# A nanobody against a Planctomycetia DUF4274 protein

The target is a DUF4274 domain-containing protein from Planctomycetia, and the sequence used here may be just one domain of it. The site of interest spans several helices and the loops between them, mixing acidic and polar side chains with tryptophans and leucines.

Target sequence: MQTPVQKHEWVAQYNWDDGLDPIWPIVDDEETEFATALMIYWRLDGPWFEAGATAEVKRLHDTVSERLTSGFYSSRNLQYHPIEDNQLSKTQVYKLRKSGLPSELVQPRYFDPDQQKQ

The binder is a nanobody of 116 residues, numbered sequentially along the chain rather than by an antibody scheme.

Starting nanobody: EVQLVESGGGLVQAGGSLRLFCAASGFAIRLRSIAWLRQAPGKRREWVALIDQKGKTTYADSVKDRFTISRDNAKNTVSLQMNSLKPEDTAIYFCARVLVGEILLWGQGTQVTVSS

Here is the predicted structure of the unmutated complex.
Amino acid sequence: MQTPVQKHEWVAQYNWDDGLDPIWPIVDDEETEFATALMIYWRLDGPWFEAGATAEVKRLHDTVSERLTSGFYSSRNLQYHPIEDNQLSKTQVYKLRKSGLPSELVQPRYFDPDQQKQ
Amino acid sequence: EVQLVESGGGLVQAGGSLRLFCAASGFAIRLRSIAWLRQAPGKRREWVALIDQKGKTTYADSVKDRFTISRDNAKNTVSLQMNSLKPEDTAIYFCARVLVGEILLWGQGTQVTVSS
């Protein structure tokens, strides 16, 4: 099994024309970093995913999207920044935020230690 | 909204050259596989060239060594340089965004006509 950094870099360099089979073990592993799963989501066209894709592509996209939003991937040691990686404009980010897309999918936050108490 | 817009088509004599452009908006073209396809009159749409996310290029045998696909990340465009054009290259040319061999987004197309 690859280290979290090795897994992340492997996904970053993956040629998606090679199919989806190698991606599924990563998406199915709850110890996969949130950042790595988020990158997979965006490489599958994220919020702009087209309904006309094959059932296999749709199943993977929807599975990773659901797991990102349900807390399945709890490890947050790595960071992925979709706005920079996908060269999103300010207008695009604004439109995505107004569309109701969960903010964790566009501008994820990483846990800060020790929140103050009232 | 995401879009692909083709341009650069026209009428050219056999043996001539033409450069097509595909302008992307709404996404970063450097992170996507982009293909050129074409559809001649009465024919099915056929694959012409592809440039993948890492910049690797592949070509249909019928256009190999005559056509060159390239990417300009700064302008967010992909181009197709077509040399040694033949009348059989006459077609509507489309650029497309591809994922796992599947076309996910089409441009409107640009007409290329090669006269004999």
């Amino acid at each position: 099994m690859q280290t979290p950094v090795q897994k992340h870099e492997w996904v970053a360099q993956y040629n998606w024309d090679d199919g989806l089979d190698p991606i599924w073990p990563i998406v199915d592993d709850e110890e996969t970093e949130f950042a790595t799963a988020l990158m997979i989501y965006w490489r599958l066209d994220g919020p702009w995913f087209e309904a006309g894709a094959t059932a296999e592509v749709k199943r993977l996209h929807d599975t990773v999207s659901e797991r990102l939003t349900s807390g399945f991937y709890s490890s947050r040691n790595l960071q992925y920044h979709p706005i920079e990686d996908n060269q999103l404009s300010k207008t695009q980010v604004y439109k995505l935020r107004k569309s109701g897309l969960p903010s964790e999918l566009v501008q994820p936050r990483y846990f800060d230690p020790d929140q103050q108490k009232q | 909204e995401v879009q692909l817009v083709e341009s650069g088509g026209g009428l050219v004599q056999a043996g001539g050259s033409l450069r097509l452009f595909c302008a992307a908006s709404g996404f970063a073209i450097r992170l996507r596989s982009i293909a050129w396809l074409r559809q001649a009159p009465g024919k099915r749409r056929e694959w012409v060239a592809l440039i993948d996310q890492k910049g690797k290029t592949t070509y249909a045998d019928s256009v190999k060594d005559r056509f060159t696909i390239s990417r300009d990340n700064a302008k967010n465009t992909v181009s197709l340089q077509m040399n040694s054009l033949k009348p059989e290259d006459t077609a509507i040319y489309f650029c497309a965004r591809v994922l796992v061999g599947e076309i996910l987004l089409w441009g409107q197309g640009t007409q290329v006509t090669v006269s004999s």

All structures here are computed rather than measured, and every effect reflects a model's rating of the predicted interface. Each round mutates the running best, initially the starting nanobody, and is compared with it.

## Across the three CDR loops

Round 1 changes binder alanine 28 to glycine and serine 33 to leucine in CDR1, plus arginine 97 to threonine in CDR3. The starting nanobody has no reliable placement on the target, so the old residues have no known partners. The combination is predicted to bind worse and is dropped. Its placement is also uncertain, leaving no contacts to explain the loss.

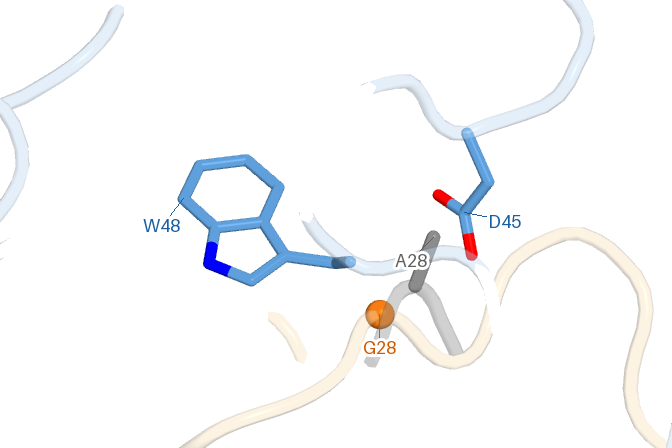
Alanine 28 to glycine near target Asp45 and Trp48, with the old binder laid onto the new pose; in close-ups the old side chain is gray, the new one orange and target residues blue. Each close-up shows one of several predicted models, with close polar atoms joined by dashes; the discussion ignores those that don't recur across predictions.

Round 2 takes arginine 32 to lysine in CDR1 and lysine 54 to threonine in CDR2, again without known contacts. Predicted affinity holds about level, and the pair is not kept. One positive charge is preserved and another removed, but the model still cannot settle on a binding mode.

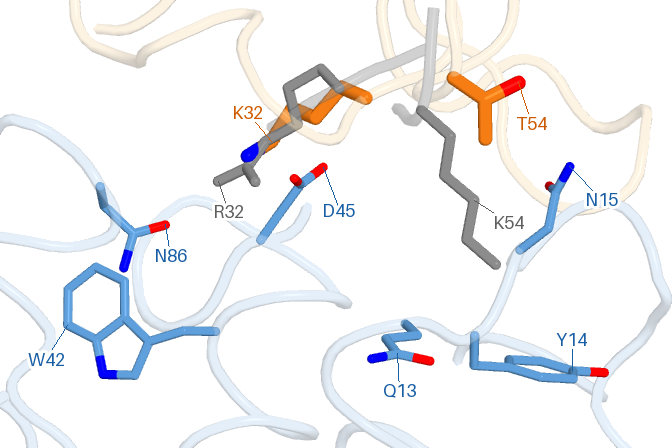
Arginine 32 to lysine and lysine 54 to threonine, with target Gln13, Asn15, Trp42, Asp45 and Asn86.

Round 3 pairs alanine 28 to tyrosine with leucine 104 to lysine in CDR3, neither old residue having a dependable partner. The predicted effect is negative, so both are discarded. With the pose unresolved, the added bulk and the added charge cannot be judged separately.

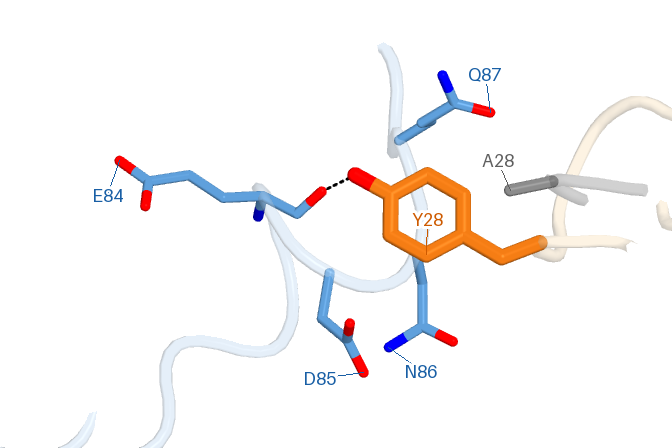
Alanine 28 to tyrosine, with target Glu84, Asp85, Asn86 and Gln87.

Round 4 tries serine 33 to asparagine alone, at a position with no assignable contacts. Predicted binding is essentially unchanged. Exchanging these small polar residues leaves the placement in doubt, and serine stays.

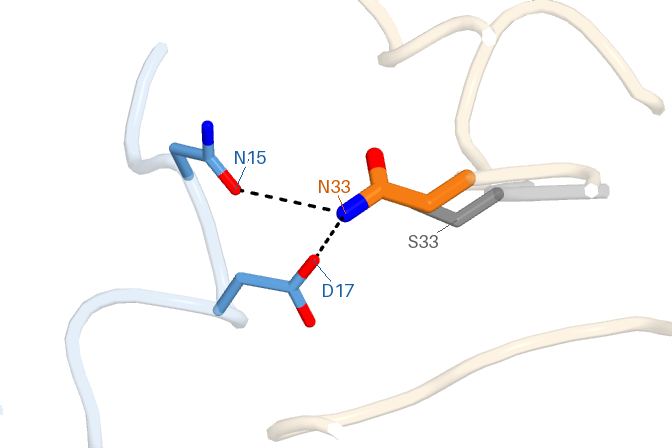
Serine 33 to asparagine, with target Asn15 and Asp17.

Round 5 combines arginine 30 to glycine in CDR1 with leucine 99 to phenylalanine in CDR3. What the originals touch is unknown. The predicted effect is neutral, no trustworthy pose emerges, and neither mutation is retained.

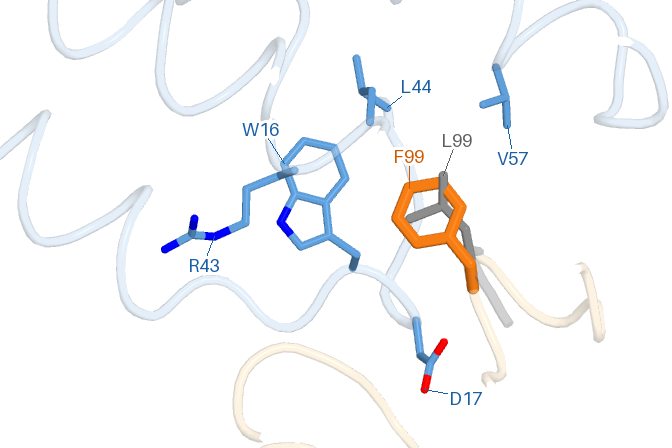
Leucine 99 to phenylalanine, with target Trp16, Asp17, Arg43, Leu44 and Val57.

Round 6 changes arginine 30 to lysine, still with no established partner. This is expected neither to help nor to hurt, and the starting nanobody remains the running best. Because the pose stays uncertain, a flat result says little about what the position tolerates in a bound complex.

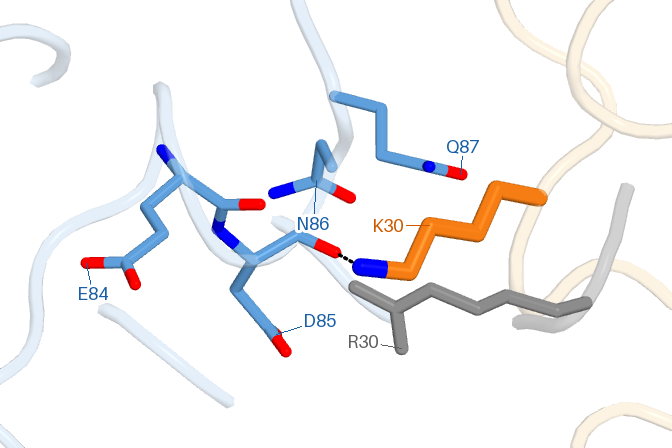
Arginine 30 to lysine, with target Glu84, Asp85, Asn86 and Gln87.

## CDR2 and the neighboring loops

Round 7 changes aspartate 52 to glutamate and glutamine 53 to asparagine, adjacent CDR2 residues whose contacts are undefined. The pair is predicted to bind better and becomes the running best. There is now an interface to read: binder Glu52 hydrogen bonds to target Asn15, and binder Asn53 to the backbone of target Tyr14. One side chain grows by a methylene and the other shrinks by one, which plausibly puts the same polar groups at more useful distances. Neither mutation can take the credit alone.

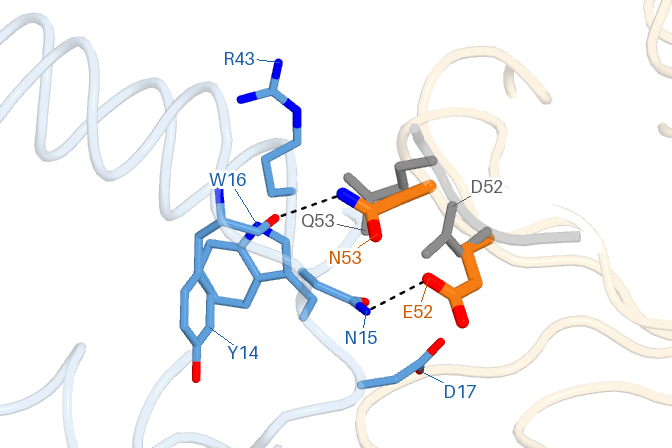
Aspartate 52 to glutamate and glutamine 53 to asparagine, with target Tyr14, Asn15, Trp16 and Asp17.

Round 8 mutates leucine 31 to histidine in CDR1, where the leucine only grazes target Arg43 and Asp85. Predicted affinity rises, and histidine is carried forward. It rests against both residues and hydrogen bonds to the side chain and backbone of Asp85. A polar ring probably suits this charged patch because it offers hydrogen bonds that leucine cannot. The gain comes despite binder Lys54 now sitting near the similarly charged target Arg43.

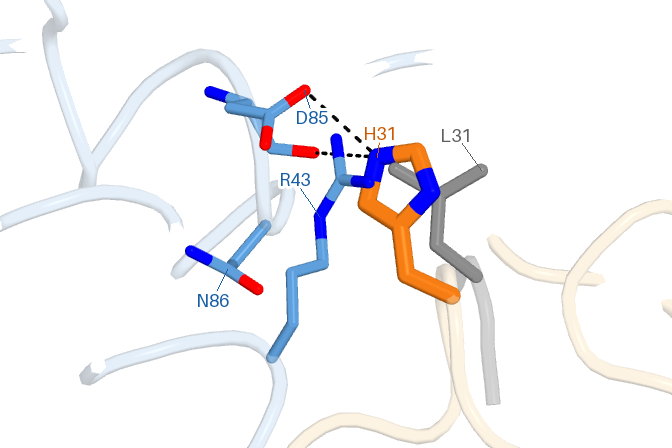
Leucine 31 to histidine, with target Arg43, Asp85 and Asn86.

Round 9 changes valine 100 to alanine in CDR3. The valine lies against target Gly19, Leu20 and Val57, while its backbone hydrogen bonds to Asp17. The result is a predicted gain, and alanine joins the running best. It keeps the backbone bond and the Leu20 contact but gives up the others, so local contacts do not explain the improvement. Binder Lys54 is no longer close to target Arg43, and perhaps the smaller residue lets the nanobody settle more comfortably.

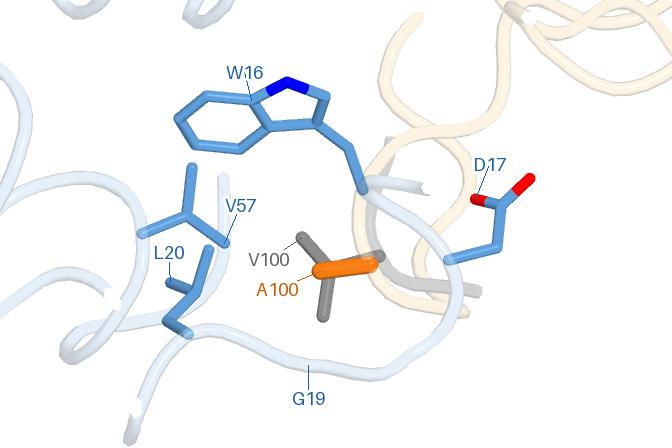
Valine 100 to alanine, with target Trp16, Asp17, Gly19, Leu20 and Val57.

## CDR1 and the rims of the interface

Round 10 makes three mutations: phenylalanine 27 to leucine, lysine 54 to asparagine and glycine 101 to arginine. Beforehand, Phe27 leans on target Trp48, Lys54 meets target Gln13, and Gly101 in CDR3 just brushes target Asp17. Together they are expected to help, and all are adopted. Leu27 makes only light contact with Asp45 and Trp48, Asn54 lies against Asn15, and Arg101 sits against Asp17 with a backbone hydrogen bond to it.

Nearby, the backbone of binder Gly26 switches its hydrogen bond from target Trp48 to Gln92. Binder Glu52 closes in on Asn15 and Asp17, while Ala28 and Arg30 lose contact with Trp48 and Asn86, respectively. Arginine beside an aspartate is chemically sensible, though no salt bridge is modelled and no single cause can be isolated.

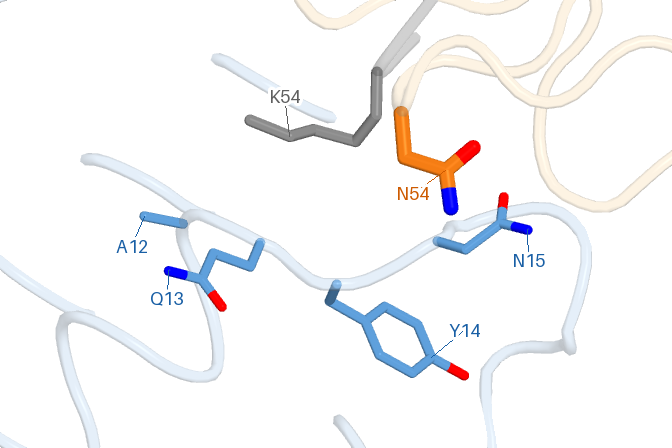
Lysine 54 to asparagine, with target Ala12, Gln13, Tyr14 and Asn15.

Round 11 changes glycine 26 to leucine and asparagine 54 to leucine. Gly26 has its backbone bond to target Gln92, and Asn54 touches target Asn15. The predicted effect is positive, making this the running best. Leu26 keeps the bond and reaches target Lys95, while Leu54 spans Gln13 and Asn15. Leucine can lie along the carbon portions of polar side chains, so the pair may bury more surface.

Binder Ala28 and Arg30 also regain their partners, although Glu52 loosens its packing and binder Leu99 leaves target Val57.

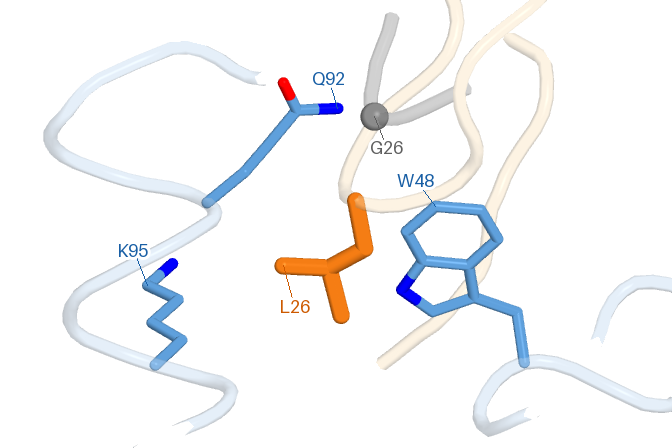
Glycine 26 to leucine, with target Trp48, Gln92 and Lys95.

Round 12 combines alanine 28 to leucine with arginine 32 to lysine. Ala28 sits against target Trp48. Arg32 forms a salt bridge with target Asp45 and hydrogen bonds to Asn86 and the Trp42 backbone. Predicted affinity falls, and the pair is rejected. Leu28 touches Trp48, Asn86 and Leu88, but binder Leu26 leaves Gln92 and Lys95 for Trp48, and Leu27 loses Trp48. Lys32 retains the salt bridge and meets Arg43, without arginine's other hydrogen bonds. The bulkier leucine may displace the loop, lysine may be unable to replace arginine's branched set of donors, or both.

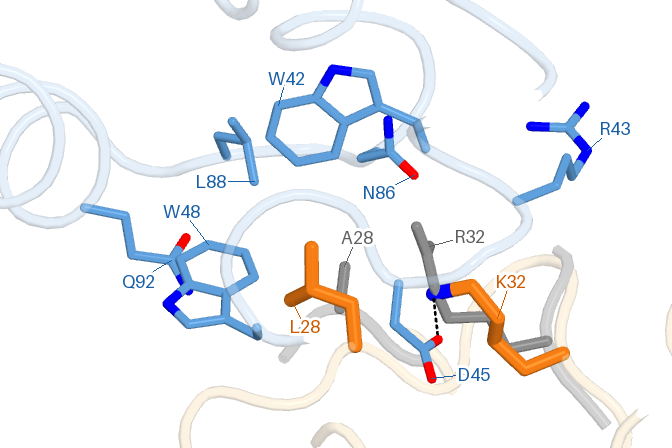
Alanine 28 to leucine and arginine 32 to lysine, with target Trp42, Asp45, Trp48, Asn86 and Leu88.

Round 13 tries leucine 27 to proline, where the leucine now rests on target Asp45 and Trp48. This is a predicted loss, so leucine stays. Proline touches the same residues, but binder Leu26 again parts from Gln92 and Lys95, and Ala28 comes off Trp48. Proline's constrained backbone likely reshapes the loop at its neighbors' expense.

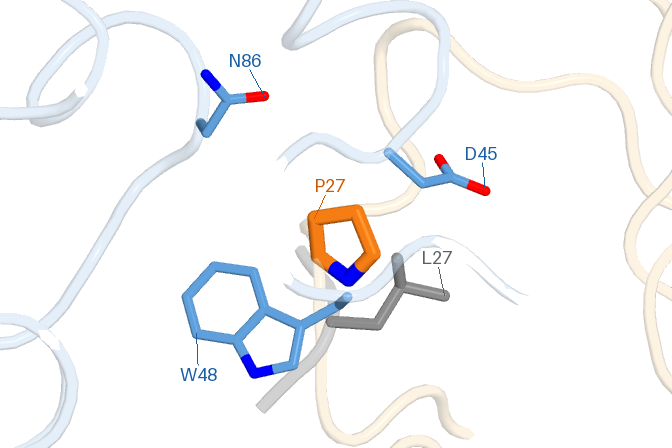
Leucine 27 to proline, with target Asp45, Trp48 and Asn86.

Round 14 takes leucine 27 to glycine and, in CDR2, leucine 50 to arginine. Leu27 contacts target Asp45 and Trp48, whereas Leu50 scarcely reaches target Asp17. The variant is predicted to bind worse and is set aside. Arg50 gains a salt bridge with Asp17, and Gly27 trades the leucine's contacts for a backbone bond to Gln92. Binder Leu26 and Ala28 lose the same partners as with proline. Leu27 may therefore help hold CDR1 in shape, though a cost from Arg50 cannot be excluded.

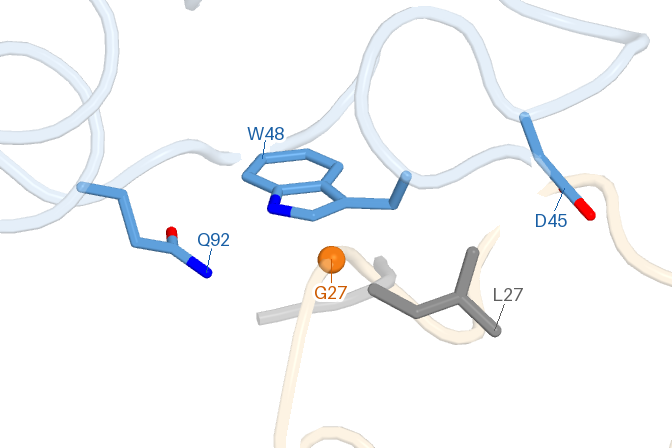
Leucine 27 to glycine, with target Asp45, Trp48 and Gln92.

## The CDR3 flank and the CDR2 tip

Round 15 changes leucine 104 to valine, at a CDR3 position that touches target Ala53. Predicted affinity barely moves, and the running best stands. Valine still reaches Ala53, apparently enough for this small hydrophobic contact. Elsewhere, binder Leu99 regains target Val57, while Asn53 loses its packing against target Trp16 and Ala100 loses a backbone bond to it.

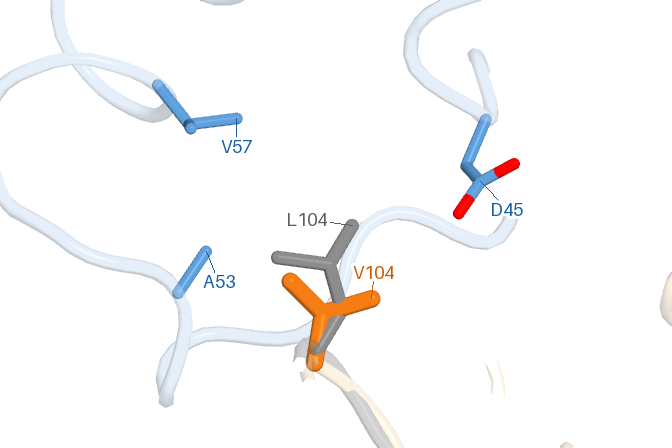
Leucine 104 to valine, with target Asp45, Ala53 and Val57.

Round 16 tests leucine 104 to isoleucine against the same target Ala53. The predicted effect is negligible, and leucine is retained. Isoleucine preserves the contact, binder Leu99 again meets Val57, and Leu26 adds a backbone bond to Trp48. The position seems indifferent to branching among these aliphatic residues.

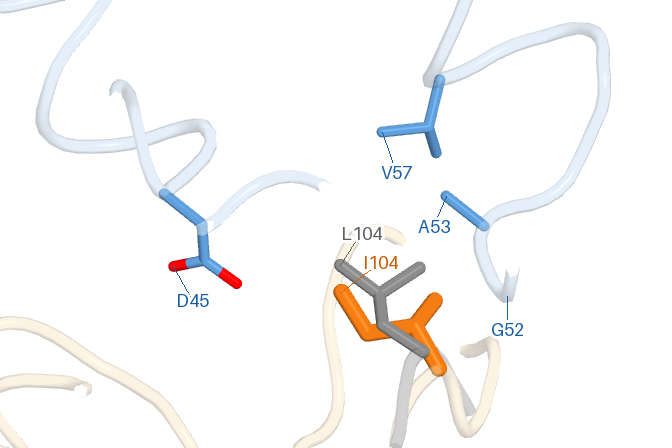
Leucine 104 to isoleucine, with target Asp45, Gly52, Ala53 and Val57.

Round 17 mutates asparagine 53 to isoleucine. The asparagine hydrogen bonds to the backbone of target Tyr14 and Trp16 and nestles against Trp16. The mutation is expected to hurt badly and is discarded. Isoleucine still touches Trp16 but cannot make those side-chain hydrogen bonds, probably leaving the target's backbone groups unsatisfied. CDR1 shifts too, losing contacts from Leu26 to Lys95, Ala28 to Trp48 and Arg30 to Asn86.

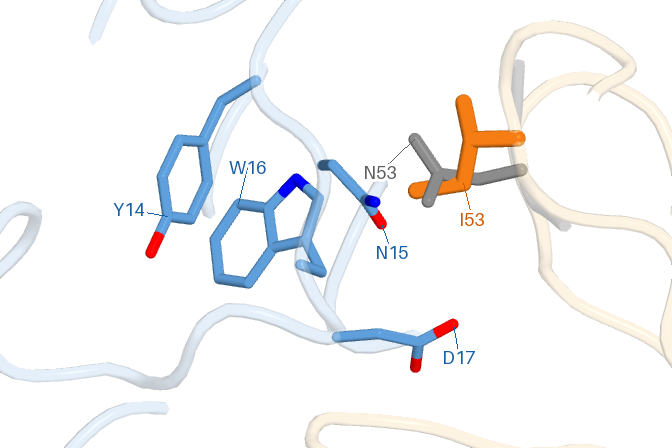
Asparagine 53 to isoleucine, with target Tyr14, Asn15, Trp16 and Asp17.

## The whole interface

The best design overall comes from round 11. It is predicted to bind far better than the start, with a confidently modelled interface. Its changed residues are Leu26, Leu27, His31, Glu52, Asn53, Leu54, Ala100 and Arg101.

Final nanobody: EVQLVESGGGLVQAGGSLRLFCAASLLAIRHRSIAWLRQAPGKRREWVALIENLGKTTYADSVKDRFTISRDNAKNTVSLQMNSLKPEDTAIYFCARVLAREILLWGQGTQVTVSS

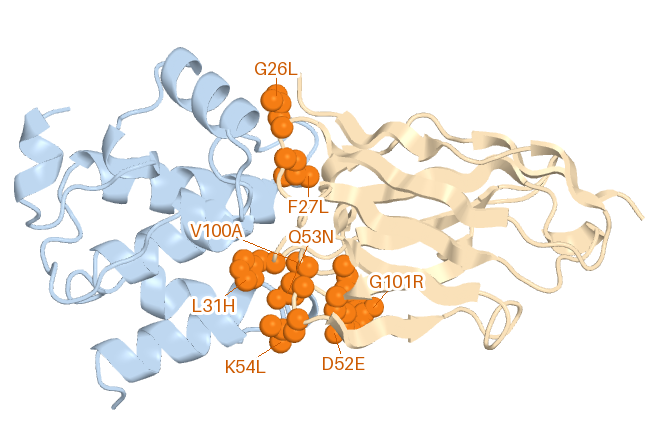
The final complex, with the target pale blue, the binder pale orange and side chains that differ from the start as orange spheres.

The predictions favor well-placed polar groups at the center of this interface. Binder Asn53 has the strongest evidence, supplying a short amide to the target backbone at Tyr14 and Trp16. Beside it, Glu52 bonds to target Asn15, despite lying near the negative Asp17. His31 supplies a hydrogen-bonding ring for target Asp85. Binder Arg32 and Arg97 both form salt bridges with target Asp45, although neither is tested alone.

Around these, the predictions favor modest nonpolar side chains. Binder Leu26 lies against target Lys95, Leu27 and Ala28 against Trp48, and Leu54 against Gln13 and Asn15. In CDR3, Leu99 meets target Trp16 and Leu44, alanine is preferred over valine at position 100 beside Leu20, and Arg101 covers Asp17. Leucine, valine and isoleucine serve about equally at position 104.

The predictions argue against a hydrophobic replacement for Asn53 and against proline at position 27. More tentatively, since they appear only in combinations, they disfavor glycine at 27, bulk at 28 and lysine at 32. An extra contact or salt bridge is not expected to pay if it comes with CDR1 slipping away from target Trp48, Gln92 and Lys95.